# Mutating a nanobody against Campylobacter RelE

The target is the addiction module toxin RelE from Campylobacter.

Target sequence: MYEIVYYNNKITKFINSLESSYKEKAYKMIQELAINGNKLDEQHSKTRCDDIFKIRLKTPRHSIRIFYAFETKLFILHAYAKKDNATKNKDLEICVKRLKDIKRMLTV

Starting nanobody, numbered sequentially along the chain: EVQLVESGGGLVQPGGSLTLSCAASGFTVSNYNLAWYRQAPGKKRELVAFILVDGIAVYMDSVKGRFTISRDNAKNSVYLQMNSLRAEDTAVYYCAASRQRINFVSWGQGTLVTVSS

The two are predicted to dock like this:
């Protein structure tokens, strides 16, 4: 069972801005990852970066992406609403930078 | 020149509290990832907690709920509030700063914390 760590408060503010049922579903999916470990299915996929994975959550208004990585803990790296386009390089670059910083601090 | 100076260590009884301070000079802490590490005699240096430039604090399991790392950009300092101290917290504590894109880690001299009855 992994401890869940959100990279910053912007991530939880974003998830909390979702309508109640989708907010609860997002947190439930994150909690299930922490309990059961990583998985790949319709809602969980790899990114171009081997260590970074994403949750896909559809709402009536948006496609939601929640990016995460497993190290000694489950790190939630980024969350945003996709505007009907594929994952942009910018969002993945944010996650790569965040994970690199986390790994650097963990391995001294 | 870059410098980190730890202070606030001392002898404390189990269950007690201490606040460690780390003053930085030669750079501004606001642009750096900051951490506390510790090294007990005969053991490897281990991470205690870190705080990222744009992130929240992360704590190792052994200290979570008891220790709090914080950043004070106005005083150019990082702190470690240590509560509910235990004998196994006895160590030399080191402050560290790291900058993204440059694998630069600067260390202080350390401050000794002894937790003993």

Every structure here is predicted, and every effect comes from comparing computed interfaces rather than from measurement.

## Ile56 to Ala and Gln100 to Arg

Computationally, the binder carrying Ile56 to Ala and Gln100 to Arg binds far less favorably than the starting design. In CDR2, Ile56 rests against the target's Tyr7 and shares a backbone hydrogen bond with it, while Gln100 in CDR3 only grazes the target's Lys97 and Arg104. The mutant cannot be placed reliably on the target. Alanine may offer too little packing surface, but either mutation could be responsible.

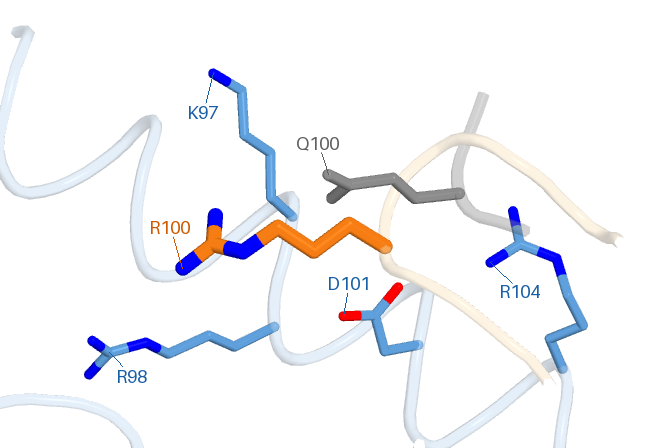
Gln100 to Arg, with the old side chain gray, the new one orange, and target Lys97, Arg98, Asp101 and Arg104 blue. In every panel, a dashed line is a polar contact in that particular model; only those that persist from model to model count as bonds in the text.

## Gln100 to Arg and Asn103 to Ala

With Gln100 to Arg and Asn103 to Ala, the binder's predicted grip is worse. Both original CDR3 residues only brush the target near its Arg104, and the mutant's position is uncertain, so the contacts do not explain the loss.

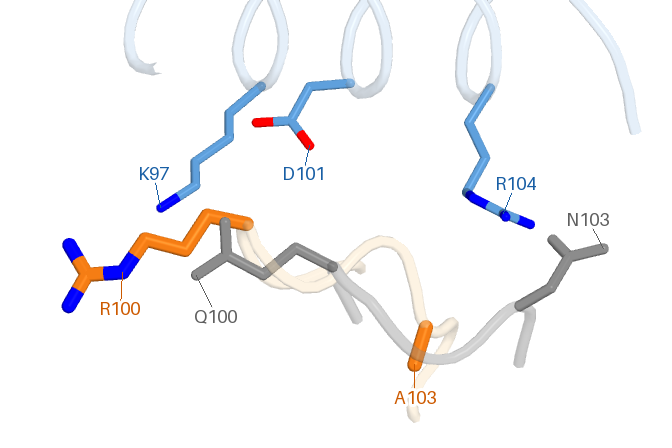
Gln100 to Arg and Asn103 to Ala, with target Lys97, Asp101 and Arg104.

## Asp54 to Tyr and Asn103 to Gly

If Asp54 to Tyr and Asn103 to Gly are applied, modelled binding stays about flat. CDR2 position 54 gives up a hydrogen bond to the target's Tyr7, but its new ring lies against both target Tyr7 and Asn8. Gly103, like the asparagine, skims the target's Arg104. Gains and losses may cancel, and the starting sequence remains the working design.

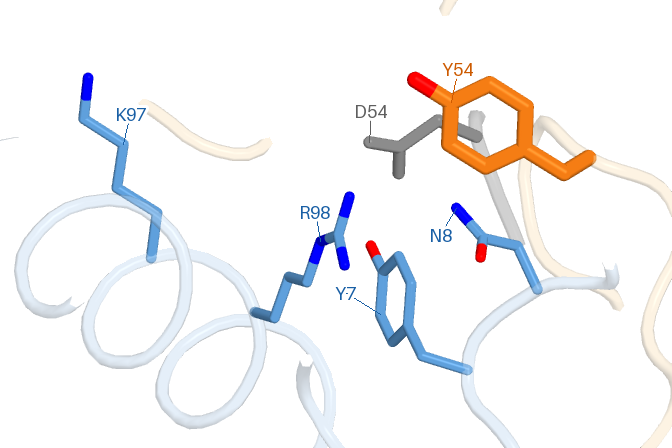
Asp54 to Tyr, with target Tyr7, Asn8, Lys97 and Arg98.

## Leu52 to Met and Val58 to Trp

With Leu52 to Met and Val58 to Trp, the binder is expected to bind far less tightly. In CDR2, Leu52 sits against target Tyr7 and Asp101, and Val58 against target Lys73 and Phe75. No dependable complex emerges for the mutant. Tryptophan may be too large for the valine's space, although the more flexible methionine could also contribute.

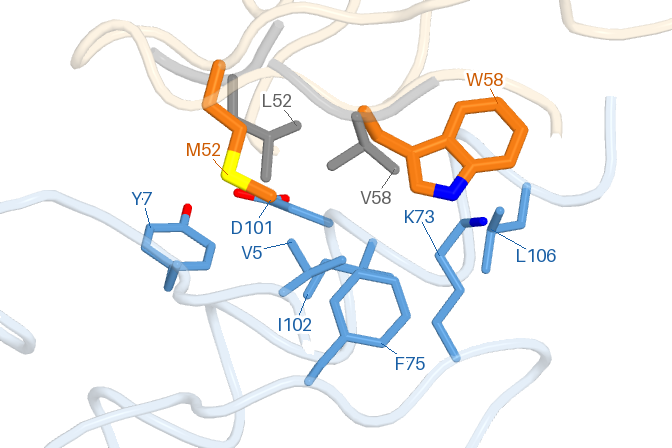
Leu52 to Met and Val58 to Trp laid onto the earlier design's pose, with target Val5, Tyr7, Lys73, Phe75, Asp101, Ile102 and Leu106.

## Asp54 to Glu and Ser98 to Ala

One would expect the mutant with Asp54 to Glu and Ser98 to Ala to bind more tightly than the working design. Glutamate keeps the charge but reaches one carbon further, moving its hydrogen bond and packing from the target's Tyr7 to its Asn8. In CDR3, Ser98 hardly meets target Arg104 and Met105, whereas the less polar alanine settles against that arginine. Either change could supply the gain, and both are carried forward.

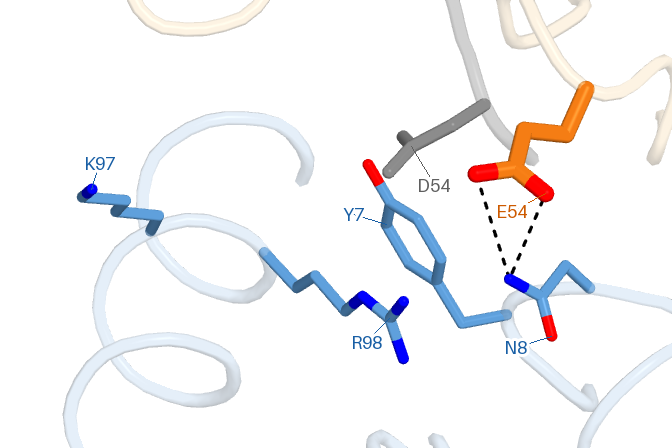
Asp54 to Glu, with target Tyr7, Asn8, Lys97 and Arg98.

## Glu54 to Phe

The Glu54 to Phe mutation sharply reduces predicted affinity. The ring leans on the target's Tyr7, but the hydrogen bond and packing with target Asn8 disappear. This position seems to need a polar group, which aspartate, glutamate and even tyrosine provide and phenylalanine lacks.

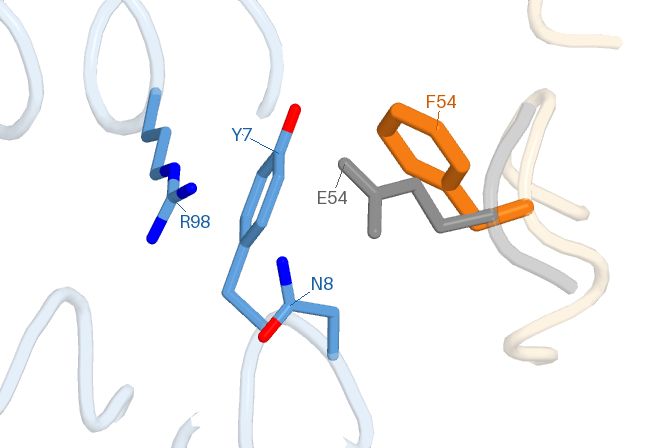
Glu54 to Phe, with target Tyr7, Asn8 and Arg98.

## Ile102 to Trp and Asn103 to Tyr

The binder carrying Ile102 to Trp and Asn103 to Tyr is computed to bind less favorably than the working design. Binder position 102 has no lasting target contact before or after, and position 103 still only grazes target Arg104. The larger rings add no packing, though the contacts do not show why they do harm.

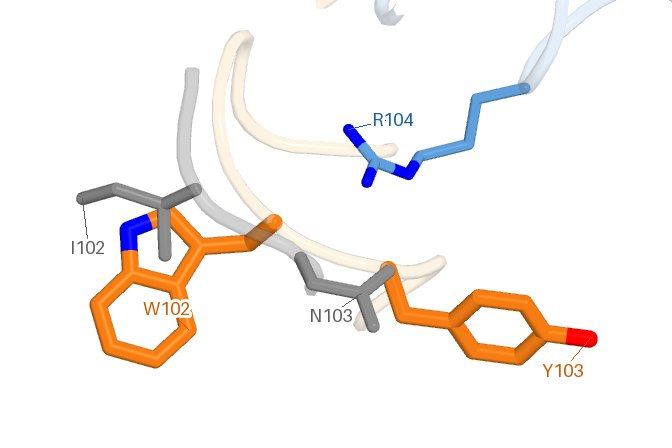
Ile102 to Trp and Asn103 to Tyr, with target Arg104.

## Leu34 to Asp and Phe50 to Ile

With Leu34 to Asp and Phe50 to Ile, the modelled grip is far worse, and no trustworthy arrangement results. Phe50 in CDR2 covers the target's hydrophobic Met105 and Leu106, which a smaller isoleucine may do poorly. Leu34 in CDR1 scarcely reaches target Met105, but this position usually faces a nanobody's core, where a charge could disturb the fold.

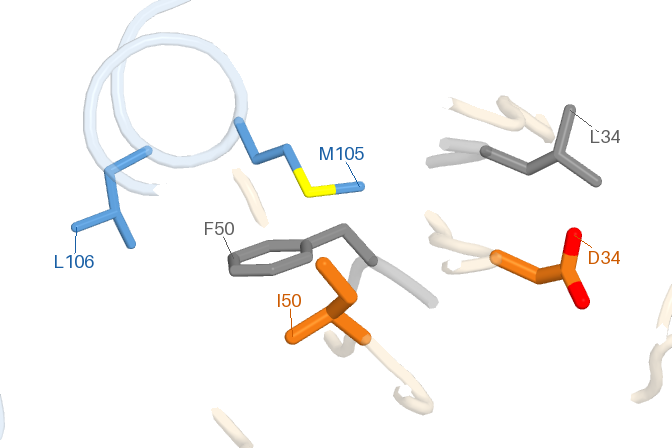
Leu34 to Asp and Phe50 to Ile, with target Met105 and Leu106.

## Ile56 to Leu and Gln100 to Arg

If Ile56 to Leu and Gln100 to Arg are applied, predicted binding goes up. Where Ile56 touches target Tyr7 and Asn8, leucine meets target Val5, Tyr7 and Ile102, a more hydrophobic patch that its shape may suit. Binder position 100 exchanges the hydrogen bond it now makes to target Tyr7 for a salt bridge with target Asp101.

Both mutations join the working design. The same arginine appears in two mutants predicted to be weaker, so its partner mutation or background seems to matter, and its own contribution is unknown.

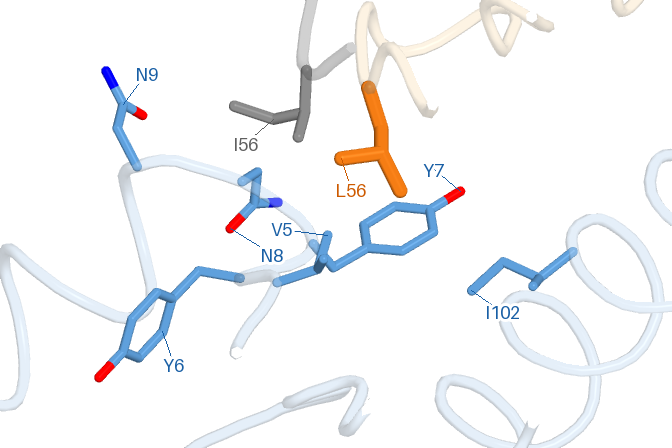
Ile56 to Leu, with target Val5, Tyr6, Tyr7, Asn8, Asn9 and Ile102.

## Ile102 to Gly

With Ile102 to Gly, the binder is expected to bind more tightly. The position itself loses a backbone hydrogen bond to target Arg104, and binder Arg100 loses its salt bridge. In exchange, the binder's Asn33 and the backbone of its Arg101 both hydrogen-bond to target Asp101, and that arginine also lies against target Lys100. Glycine's flexibility probably lets CDR3 seat its other residues better. The mutation is kept.

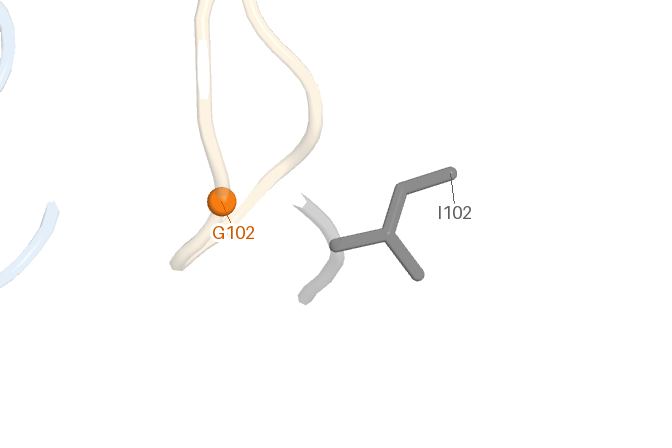
Ile102 to Gly, with no target residue close enough to be drawn.

## Asn33 to Lys and Phe104 to Tyr

One would expect the mutant with Asn33 to Lys and Phe104 to Tyr to bind far more weakly than the working design. Asn33 in CDR1 hydrogen-bonds to target Asp101 and touches target Met105, while Phe104 in CDR3 rests on target Arg104 and Met105. The mutant has no well-defined placement. Lysine may be too long here despite its complementary charge, or tyrosine's hydroxyl may fit poorly.

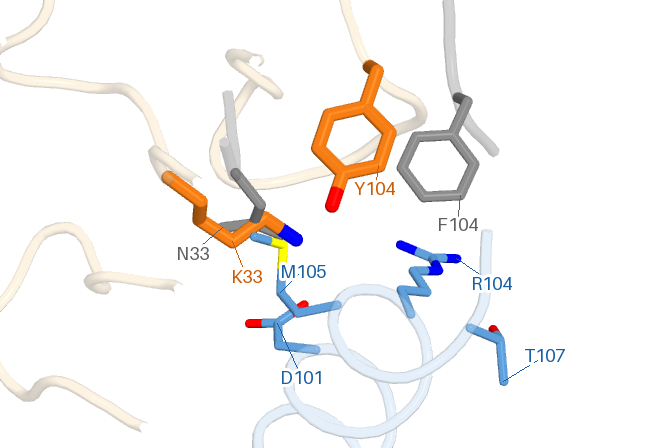
Asn33 to Lys and Phe104 to Tyr, with target Asp101, Arg104, Met105 and Thr107.

## Phe50 to Val and Arg101 to Lys

Together, Phe50 to Val and Arg101 to Lys greatly reduce predicted affinity and leave the binder's position unresolved. Phe50 spans target Ile102, Met105 and Leu106, probably more than valine can cover. Arg101 lies along target Lys97 and Lys100 and forms a salt bridge with target Asp101. Lysine keeps its charge but lacks its broad, flat tip, so either mutation could be costly.

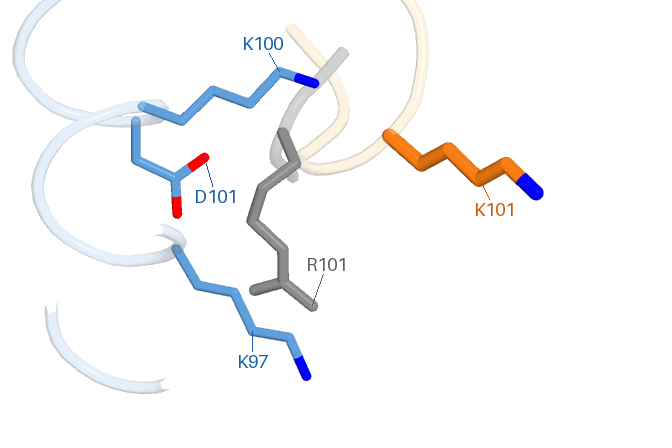
Arg101 to Lys laid onto the earlier design's pose, with target Lys97, Lys100 and Asp101.

## Asn33 to Lys and Glu54 to Trp

Computationally, the binder carrying Asn33 to Lys and Glu54 to Trp binds far less favorably, with no reliable complex to inspect. The mutations replace two hydrogen-bonding residues: Asn33 bonds to target Asp101, and Glu54 now bonds to target Tyr7. Both mutants containing Lys33 fare badly, but so does Phe54 alone, which makes the tryptophan suspect too.

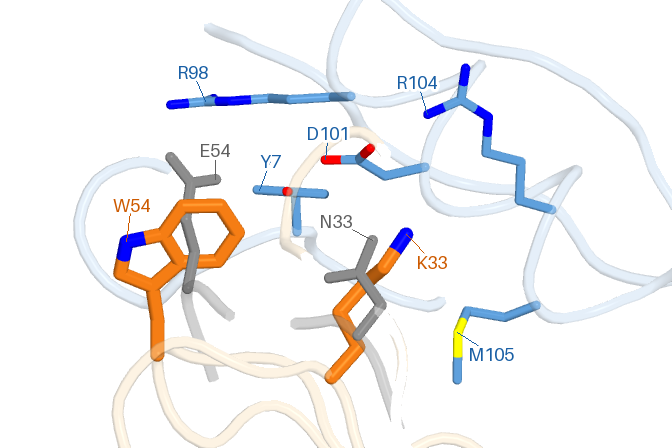
Asn33 to Lys and Glu54 to Trp, with target Tyr7, Arg98, Asp101, Arg104 and Met105.

## Asn103 to Trp

With Asn103 to Trp, the binder is predicted to grip far worse. In the working design, Asn103 hydrogen-bonds to target Arg104, whereas tryptophan finds no stable contact. The bond between binder Asn33 and target Asp101 also goes. A bulky ring may displace the loop, consistent with the poorer mutant containing Tyr103 and the neutral one containing Gly103.

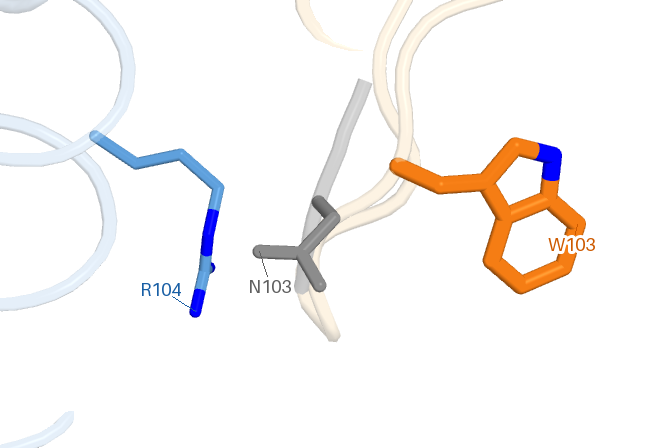
Asn103 to Trp, with target Arg104.

## Phe104 to Arg

If Phe104 to Arg is applied, modelled binding goes down. Packing against the target's Arg104 and Met105 gives way to a backbone hydrogen bond with that target arginine. Binder Arg100 regains its salt bridge, but binder Arg101 loses its packing and backbone hydrogen bond. The new polar contacts apparently cannot make up for these losses.

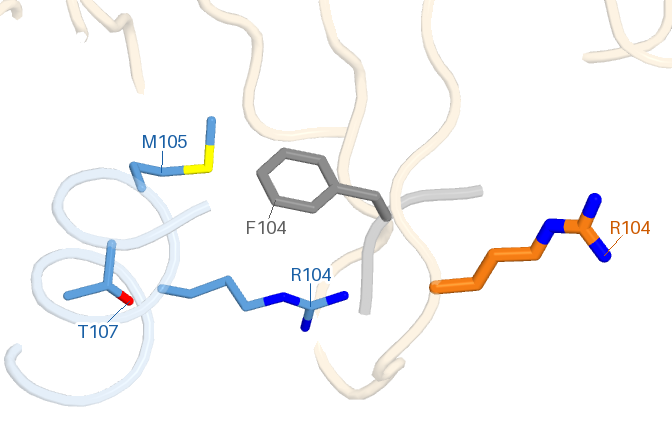
Phe104 to Arg, with target Arg104, Met105 and Thr107.

## Leu56 to Glu and Gly102 to Asp

With Leu56 to Glu and Gly102 to Asp, the binder is expected to bind much less tightly. Glu56 touches target Tyr7 and Asn8 but leaves target Val5 and Ile102, plausibly because a charge suits that hydrophobic patch poorly. Binder Asp102 only brushes target Arg104, as glycine does, but may restrict the loop. Their effects cannot be separated.

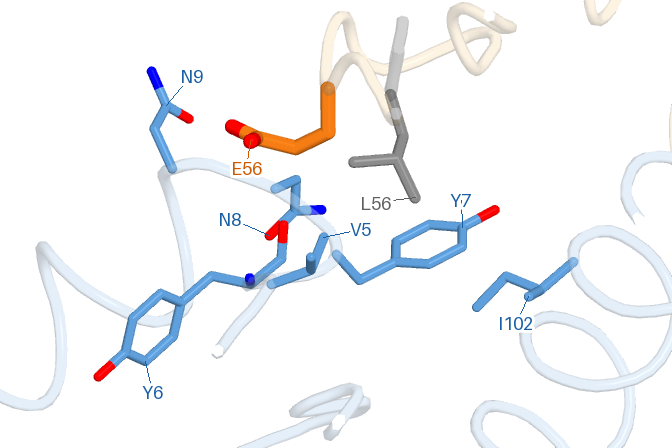
Leu56 to Glu, with target Val5, Tyr6, Tyr7, Asn8, Asn9 and Ile102.

## The resulting design and what RelE favors

The best design carries Asp54 to Glu, Ile56 to Leu, Ser98 to Ala, Gln100 to Arg and Ile102 to Gly. It is predicted to bind far better than the start, through a confidently modelled interface.

Final sequence: EVQLVESGGGLVQPGGSLTLSCAASGFTVSNYNLAWYRQAPGKKRELVAFILVEGLAVYMDSVKGRFTISRDNAKNSVYLQMNSLRAEDTAVYYCAAARRRGNFVSWGQGTLVTVSS

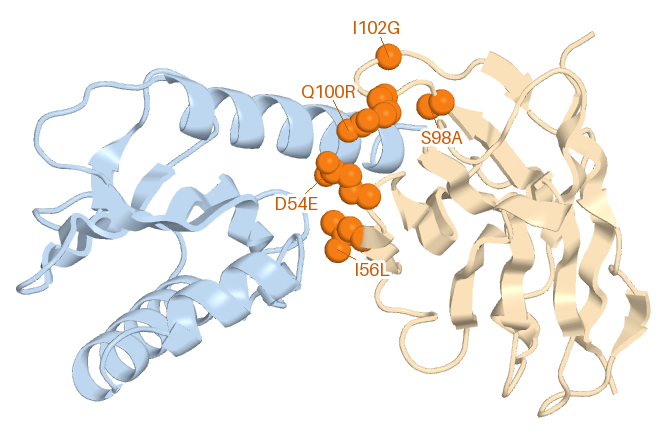
The whole final complex, with the target pale blue, the binder pale orange and side chains that differ from the start as orange spheres.

The predictions favor hydrophobic cover for the target's C-terminal helix, with aromatic rings at binder positions 50 and 104 around target Met105, and binder Leu47 on target Leu106. The binder's Tyr37 adds a hydrogen bond to the helix backbone. Alongside, modest aliphatic side chains at binder positions 52, 56 and 58 cover the surface around target Val5, Tyr7 and Phe75.

They also favor specific polar partners: binder Asn33 and Arg101 for target Asp101, binder Glu54 for target Tyr7, and binder Asn103 for target Arg104, with a flexible glycine at binder position 102. Framework Asp61 and Lys64 form salt bridges with target Lys73 and Glu3, respectively, though no mutant tests them.

Single mutations in the binder argue against phenylalanine at 54, tryptophan at 103 and arginine at 104. Paired mutations suggest, less firmly, avoiding a smaller residue at 50, alanine or glutamate at 56, bulk at 58 and lysine at 33.